The target was an XRE family transcriptional regulator from Treponema primitia.

Target sequence: MSGSRIVESMKEALAISRDELAQDTYRIHIPEQINVKAIRQQMGLSQPAFAKRFGLSLYTLRNWEQGKRQPDPAARAYLKVIEQVPDVVSKVLAG

Starting binder sequence: SEAIEKVIKALMKDPKYRRLGVILGLMFIIGQAGKEPSDEDVERAYSIADEIDENPELAEKLANMSFEEAIEFLKKLQ

Every structure and effect on binding described here is a computed guess, presumably a reasonable one, and none was measured.

The first step put tyrosine in place of the binder's Glu36, and the model estimated that this greatly diminished binding. The glutamate, in a loop, had formed a salt bridge with the target's Arg76, whereas tyrosine lay against that arginine and the nearby Pro73. The change removed a charge and added bulk at once, and one possible reading is that the large ring suited this spot poorly.

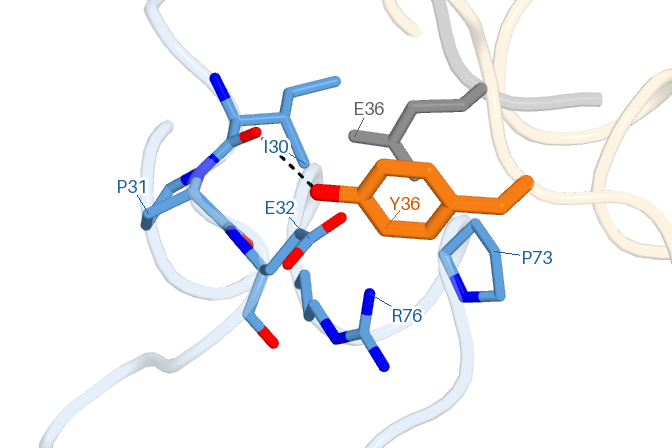
Tyrosine in place of binder Glu36, with the old side chain gray, the new one orange, and target residues including Pro73 and Arg76 blue. In every panel, a dashed line is a polar contact in that particular model; a bond that most other predictions lack is treated as absent in the text.

Once tyrosine stood in place of Arg19 and alanine in place of Pro37, the binder's predicted interaction with the target was strengthened. Arg19, in helix 2, had only grazed the target's Lys11, but tyrosine packed against target Tyr26 and Arg27 and hydrogen-bonded to the latter. Alanine kept the loop's contact with target Pro73, which the binder's Ile30 now also reached. A ring that offers both packing and a hydrogen bond is an attractive explanation, although neither change was tried alone. Both were carried forward.

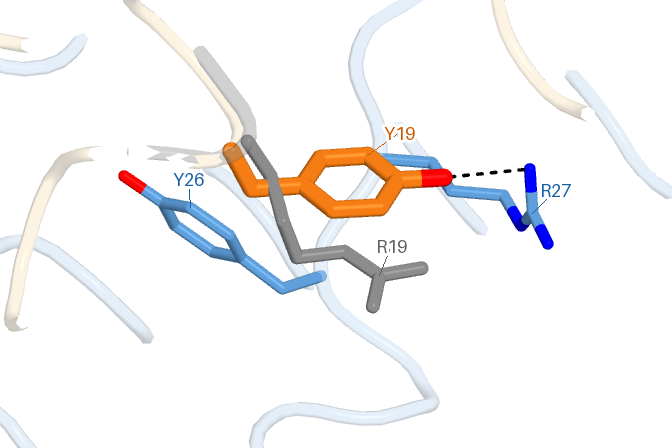
Tyrosine in place of Arg19 beside target Tyr26 and Arg27, with the old binder laid onto the new pose.

With glutamate in place of Met27 in helix 2, the target was predicted to be engaged far worse than by the running best. Methionine had rested on the target's Ile30 and Ala77, while glutamate only brushed the isoleucine. The binder shifted, gaining a contact with target Val81 but losing contacts with target Tyr26 and Pro73. A charge is costly to bury against nonpolar side chains, which probably explains the result. Met27 stayed.

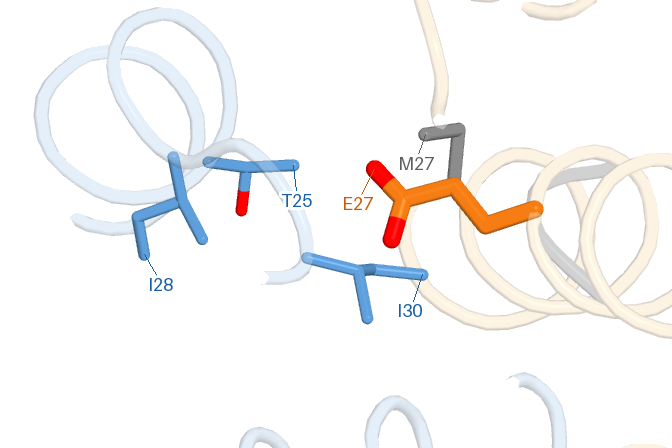
Glutamate in place of Met27 near target Ile28 and Ile30, with the old binder laid onto the new pose.

Against the running best, lysine in place of Leu24 was predicted to make a much poorer binder. This helix 2 leucine had packed against the target's Ala77 and Tyr78, and with lysine the binder could not be placed reliably. There were no new contacts to interpret, but a charge again seemed ill suited to a hydrophobic patch.

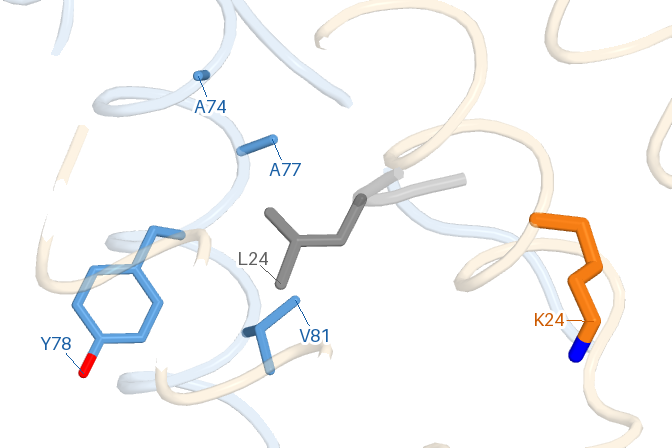
Lysine in place of Leu24, laid onto the earlier design's pose near target Ala77, Tyr78 and Val81.

Grafting isoleucine in place of Leu24 and leucine in place of Ala37 onto the running best greatly loosened its modelled grip. Isoleucine still touched target Ala77 but traded target Tyr78 for Val81, the loop leucine stayed on target Pro73, and the pose moved. Isoleucine branches closer to the backbone than leucine and may have fitted less well, though the extra bulk in the loop could also have been responsible.

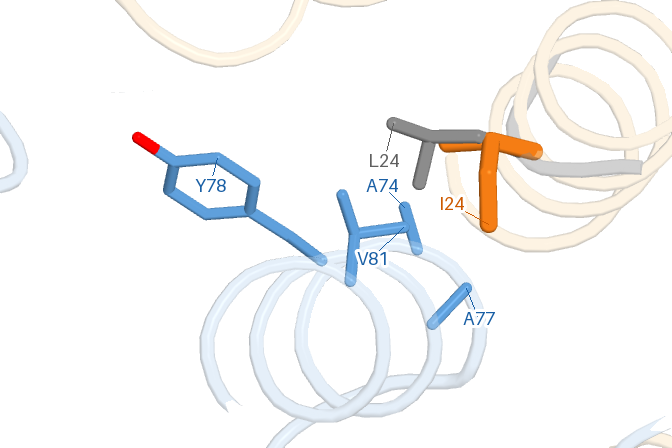
Isoleucine in place of Leu24, with target Ala77, Tyr78 and Val81.

For the variant with valine in place of Ile23, the computed interaction with the target benefited. The helix 2 isoleucine had packed against target Ile28, and the smaller valine only skimmed target Ile28 and Ile30. Meanwhile binder Tyr17 reached target Val85, binder Tyr46 exchanged packing on target Arg27 for a hydrogen bond to the backbone of target Ile30, and binder Phe28 eased off target Ala74. Trimming one side chain may have let others settle more favorably. Val23 joined the running best.

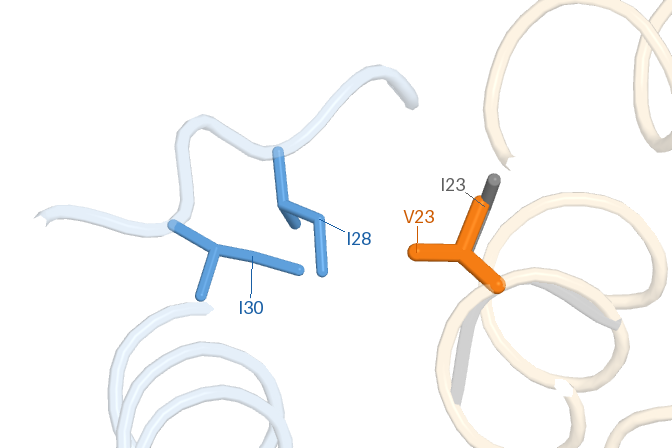
Valine in place of Ile23, with target Ile28 and Ile30.

Next came serine in place of Gly31 and valine in place of Asp53, which the model estimated to boost binding. The helix 2 glycine had scarcely met target Asp72, whereas serine hydrogen-bonded to the backbone of target Ala74. Binder position 53, in helix 3, had no lasting target contact before or after. The new bond was the visible candidate, but an indirect contribution from valine could not be excluded. Both changes were kept.

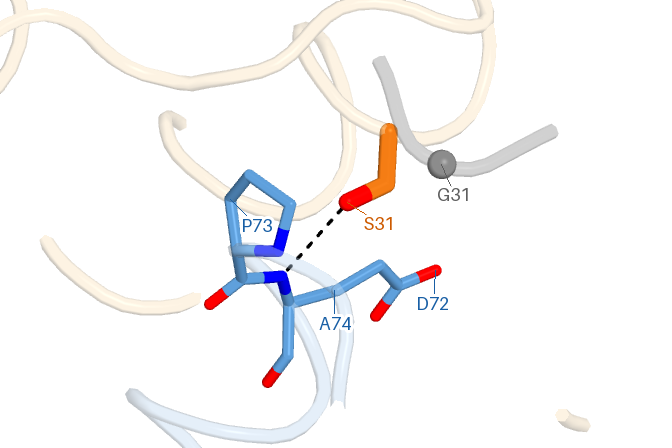
Serine in place of Gly31, with target Asp72, Pro73 and Ala74.

Once proline was put in place of Leu26 and asparagine in place of Glu54, the predicted interaction was severely undermined. Neither binder residue had steadily touched the target, yet the variant had no trustworthy pose. Proline lacks the backbone hydrogen that helices use for bonding, so it plausibly disrupted helix 2, although the helix 3 asparagine was not tested separately.

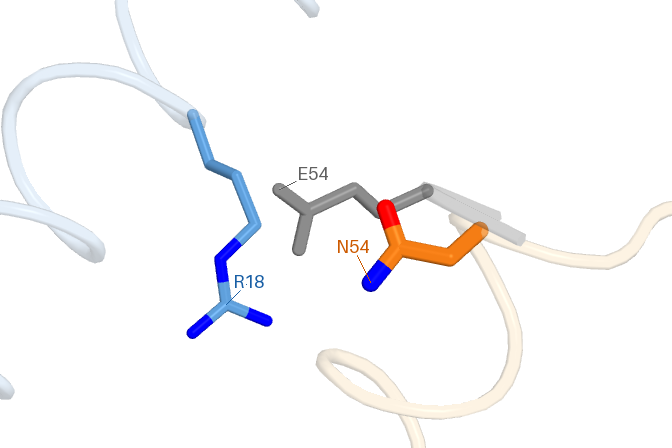
Asparagine in place of Glu54, laid onto the earlier design's pose, with target Arg18.

With aspartate in place of Ala10 and phenylalanine in place of Tyr46, the modelled binder engaged the target far worse than the running best did. Aspartate, in helix 1, still lay on target Val92, bringing a charge to a nonpolar side chain. Phenylalanine, in helix 3, packed against target Ile28 but had no hydroxyl for the bond to the backbone of target Ile30. Either cost might have outweighed the contacts that binder Tyr19 regained with target Tyr26 and Arg27.

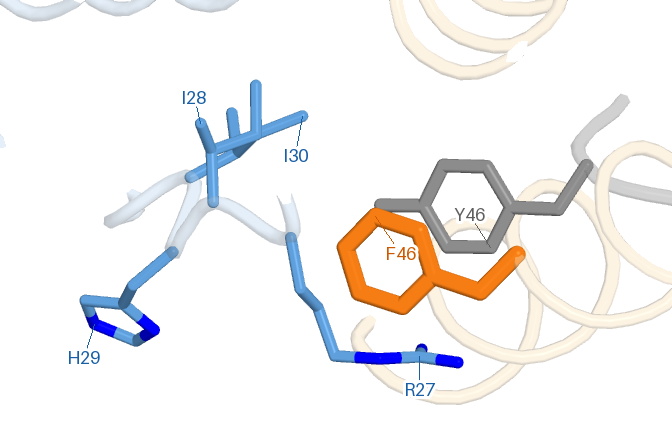
Phenylalanine in place of Tyr46, with target Arg27 through Ile30.

Glutamate in place of Tyr19, together with alanine in place of Ser31, was predicted to leave a far poorer binder than the running best. Glutamate gave up the tyrosine's packing on target Arg27 and found no steady partner. Alanine, lacking a hydroxyl, lost the bond to target Ala74 and merely brushed it. Helix 2 thus lost both attachments together, and their shares could not be separated.

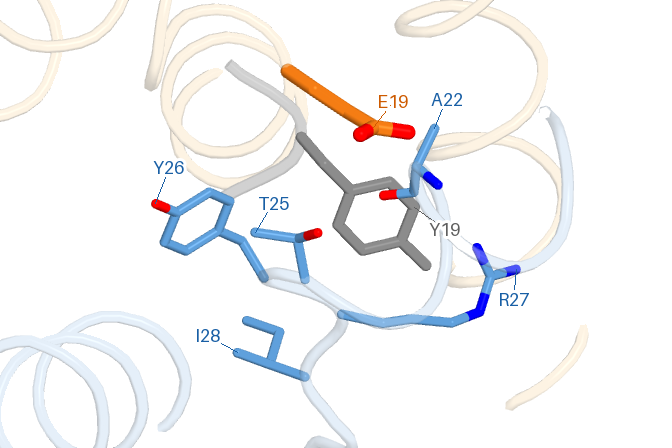
Glutamate in place of Tyr19, with target Tyr26, Arg27 and their neighbors.

Grafting on tyrosine in place of Phe28 and phenylalanine in place of Ser31 left the binder's predicted grip about the same. Either ring at position 28 only grazed target Ala74. Phe31 replaced the serine's hydrogen bond with packing on target Asp72 and Ala74. Among other adjustments, contacts formed with target Thr25 and Ile30, while the salt bridge to target Arg76 disappeared. Gains and losses apparently balanced, and neither change was kept.

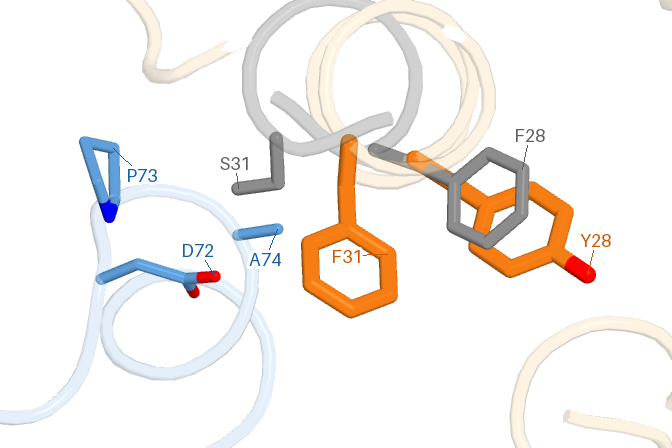
Phenylalanine in place of Ser31 and tyrosine in place of Phe28, with target Asp72, Pro73 and Ala74.

In the variant with leucine in place of Ala3 and phenylalanine in place of Tyr46, the computed interaction suffered badly, and no dependable pose emerged. The helix 1 alanine had sat against target Gly55 and Leu93, where leucine may have lacked room. The tyrosine hydroxyl that could bond to the target backbone was also removed again, which made it a suspect without proving its role.

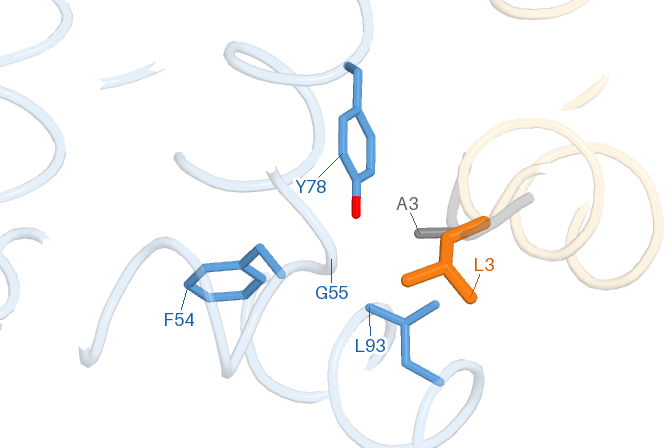
Leucine in place of Ala3, with target Phe54, Gly55, Tyr78 and Leu93.

The model estimated that asparagine in place of Glu36 and glutamine in place of Glu54 did not appreciably change binding. Asparagine lost the salt bridge to target Arg76 and barely reached target Pro73, while binder position 54 still had no steady contact. The salt bridge therefore looked dispensable, suggesting that the first step's penalty owed more to the tyrosine itself. The running best stood.

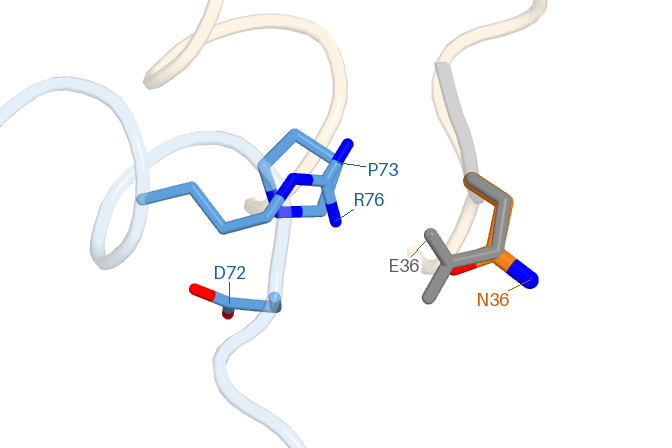
Asparagine in place of Glu36, with target Asp72, Pro73 and Arg76.

Once alanine was in place of Val7, the predicted interaction was preserved much as in the running best. The helix 1 valine had packed against target Tyr78 and Leu93, whereas alanine lightly touched target Tyr78 and Val92. New contacts may have compensated: the backbone of binder Pro15 hydrogen-bonded to target Thr25, and binder Leu20 met target Val81. Valine was retained.

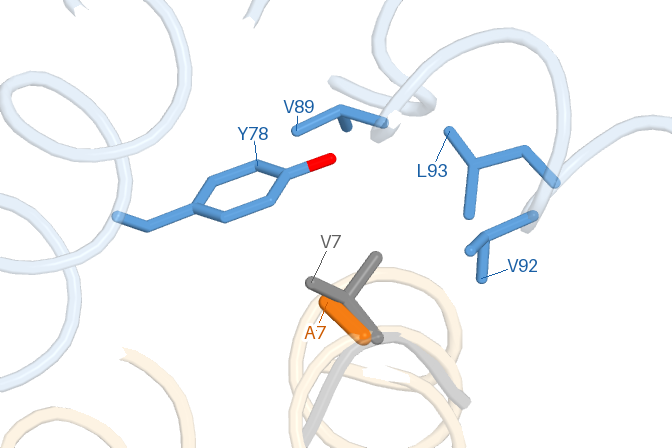
Alanine in place of Val7, with target Tyr78, Val89, Val92 and Leu93.

With methionine in place of Leu24 and arginine in place of Glu36, the target was expected to be engaged about as well as by the running best. Flexible, nonpolar methionine kept target Ala77 and Tyr78 and added target Val81. Arginine lost the salt bridge and hardly touched target Pro73, while hydrogen bonds appeared elsewhere, to target Asp72 and the backbone of target Leu93. Even reversing the loop residue's charge was thus tolerated in this pairing, which was not carried forward.

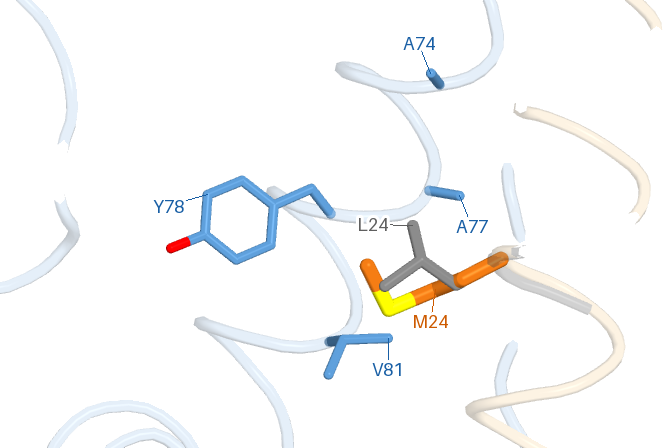
Methionine in place of Leu24, with target Ala77, Tyr78 and Val81.

Grafting isoleucine in place of Leu24 and methionine in place of Glu36 onto the running best sharply loosened its predicted grip. Isoleucine again exchanged target Tyr78 for Val81, and methionine made no lasting contact. Binder Lys6 also left target Leu93, and binder Ser31 lost its hydrogen bond. Two poor results with isoleucine hinted that shape mattered at position 24, although each involved a second change.

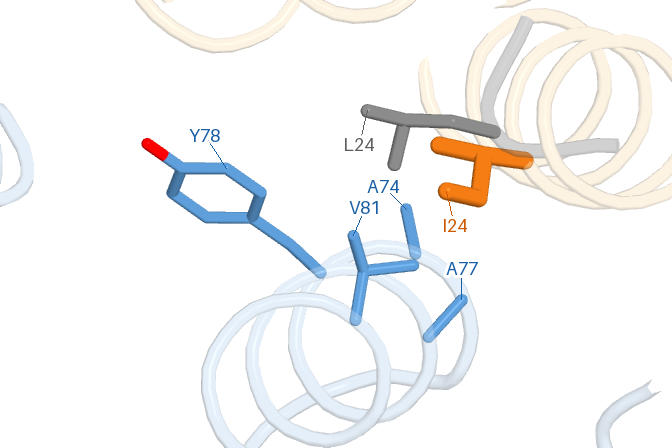
Isoleucine in place of Leu24, with target Ala74, Ala77, Tyr78 and Val81.

For the variant with serine in place of Val7, the modelled interaction was essentially unaffected. Serine only skimmed target Tyr78, Val89, Val92 and Leu93, and binder Pro15 and Leu20 gained the same contacts as with alanine. The valine's packing seemed replaceable, though the running best kept it.

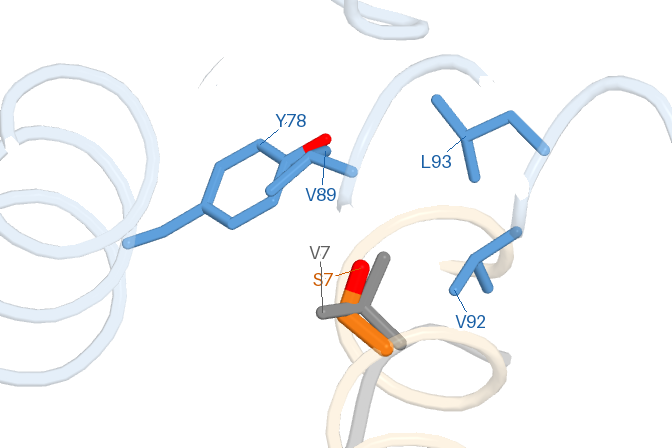
Serine in place of Val7, with target Tyr78, Val89, Val92 and Leu93.

Against the running best, phenylalanine in place of Lys16 and isoleucine in place of Met27 were predicted to give a much poorer binder. The loop lysine had packed against target Tyr26, which phenylalanine only brushed. Isoleucine held target Ile30 and Ala77 but lost target Pro73. The pose shifted, and despite gains that included a salt bridge from binder Glu43 to target Arg27, helix 2 lost packing along target Tyr26 to Ile28. Methionine's reach may have mattered, but neither change was isolated.

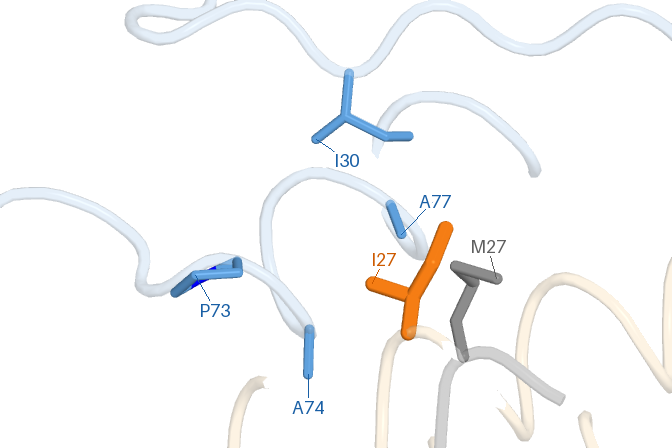
Isoleucine in place of Met27, with target Ile30, Pro73, Ala74 and Ala77.

The model estimated that leucine in place of Lys6 and alanine in place of Ser31 diminished binding. The helix 1 lysine had packed against target Val92 and Leu93 and hydrogen-bonded to that valine's backbone, while leucine kept only the Leu93 contact. Alanine rested on target Asp72 without the bond to target Ala74. These losses probably outweighed a new backbone bond from binder Pro15 to target Thr25, and the pair was dropped.

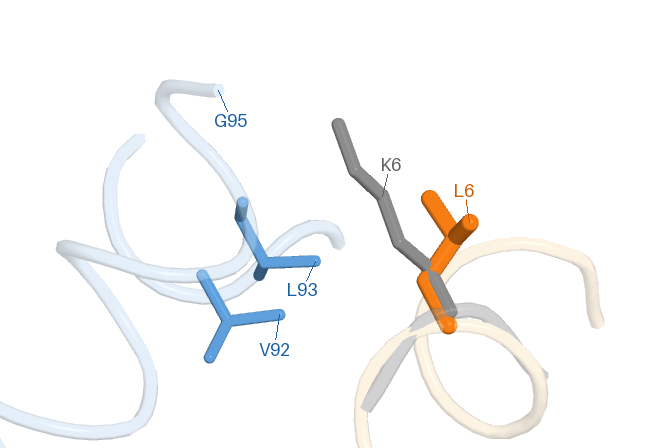
Leucine in place of Lys6, with target Val92, Leu93 and Gly95.

The best design overall carried tyrosine in place of Arg19, valine in place of Ile23, serine in place of Gly31, alanine in place of Pro37 and valine in place of Asp53. It was predicted to bind far better than the start, with a confidently modelled interface.

Final binder sequence: SEAIEKVIKALMKDPKYRYLGVVLGLMFIISQAGKEASDEDVERAYSIADEIVENPELAEKLANMSFEEAIEFLKKLQ

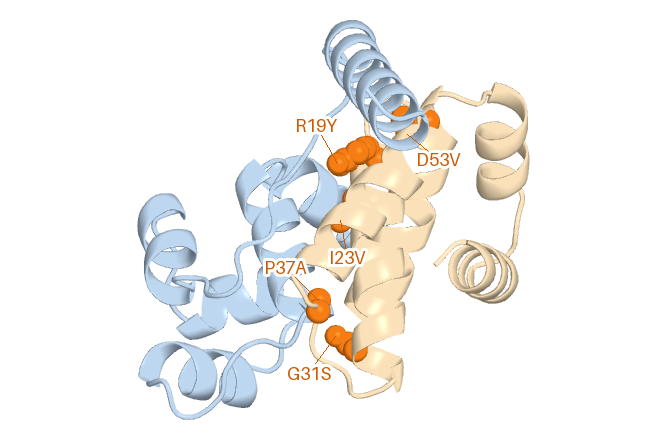
The whole final complex, with the target pale blue, the binder pale orange, and side chains that differ from the start as orange spheres.

The predictions favored a binder whose helix 2 laid nonpolar side chains on the target: leucine, or perhaps methionine, at position 24 against target Ala77 and Tyr78, and methionine at 27 against target Ile30, Pro73 and Ala77. Beside these, binder Tyr19, Leu20 and a compact valine at 23 lined the target loop from Tyr26 to Ile30. Designs that kept Lys6, Ser31 and Tyr46, all able to hydrogen-bond to the target backbone, also fared well, although that evidence came from paired changes and phenylalanine at 31 was tolerated. Binder position 7 accepted smaller residues, and position 36 did not need its salt bridge.

The clearest things to avoid, by these predictions, were lysine at binder position 24, glutamate at 27 and tyrosine at 36. Paired changes also cast doubt on isoleucine at 24 or 27, proline within helix 2, and bulk or charge in place of the small alanines at 3 and 10, respectively.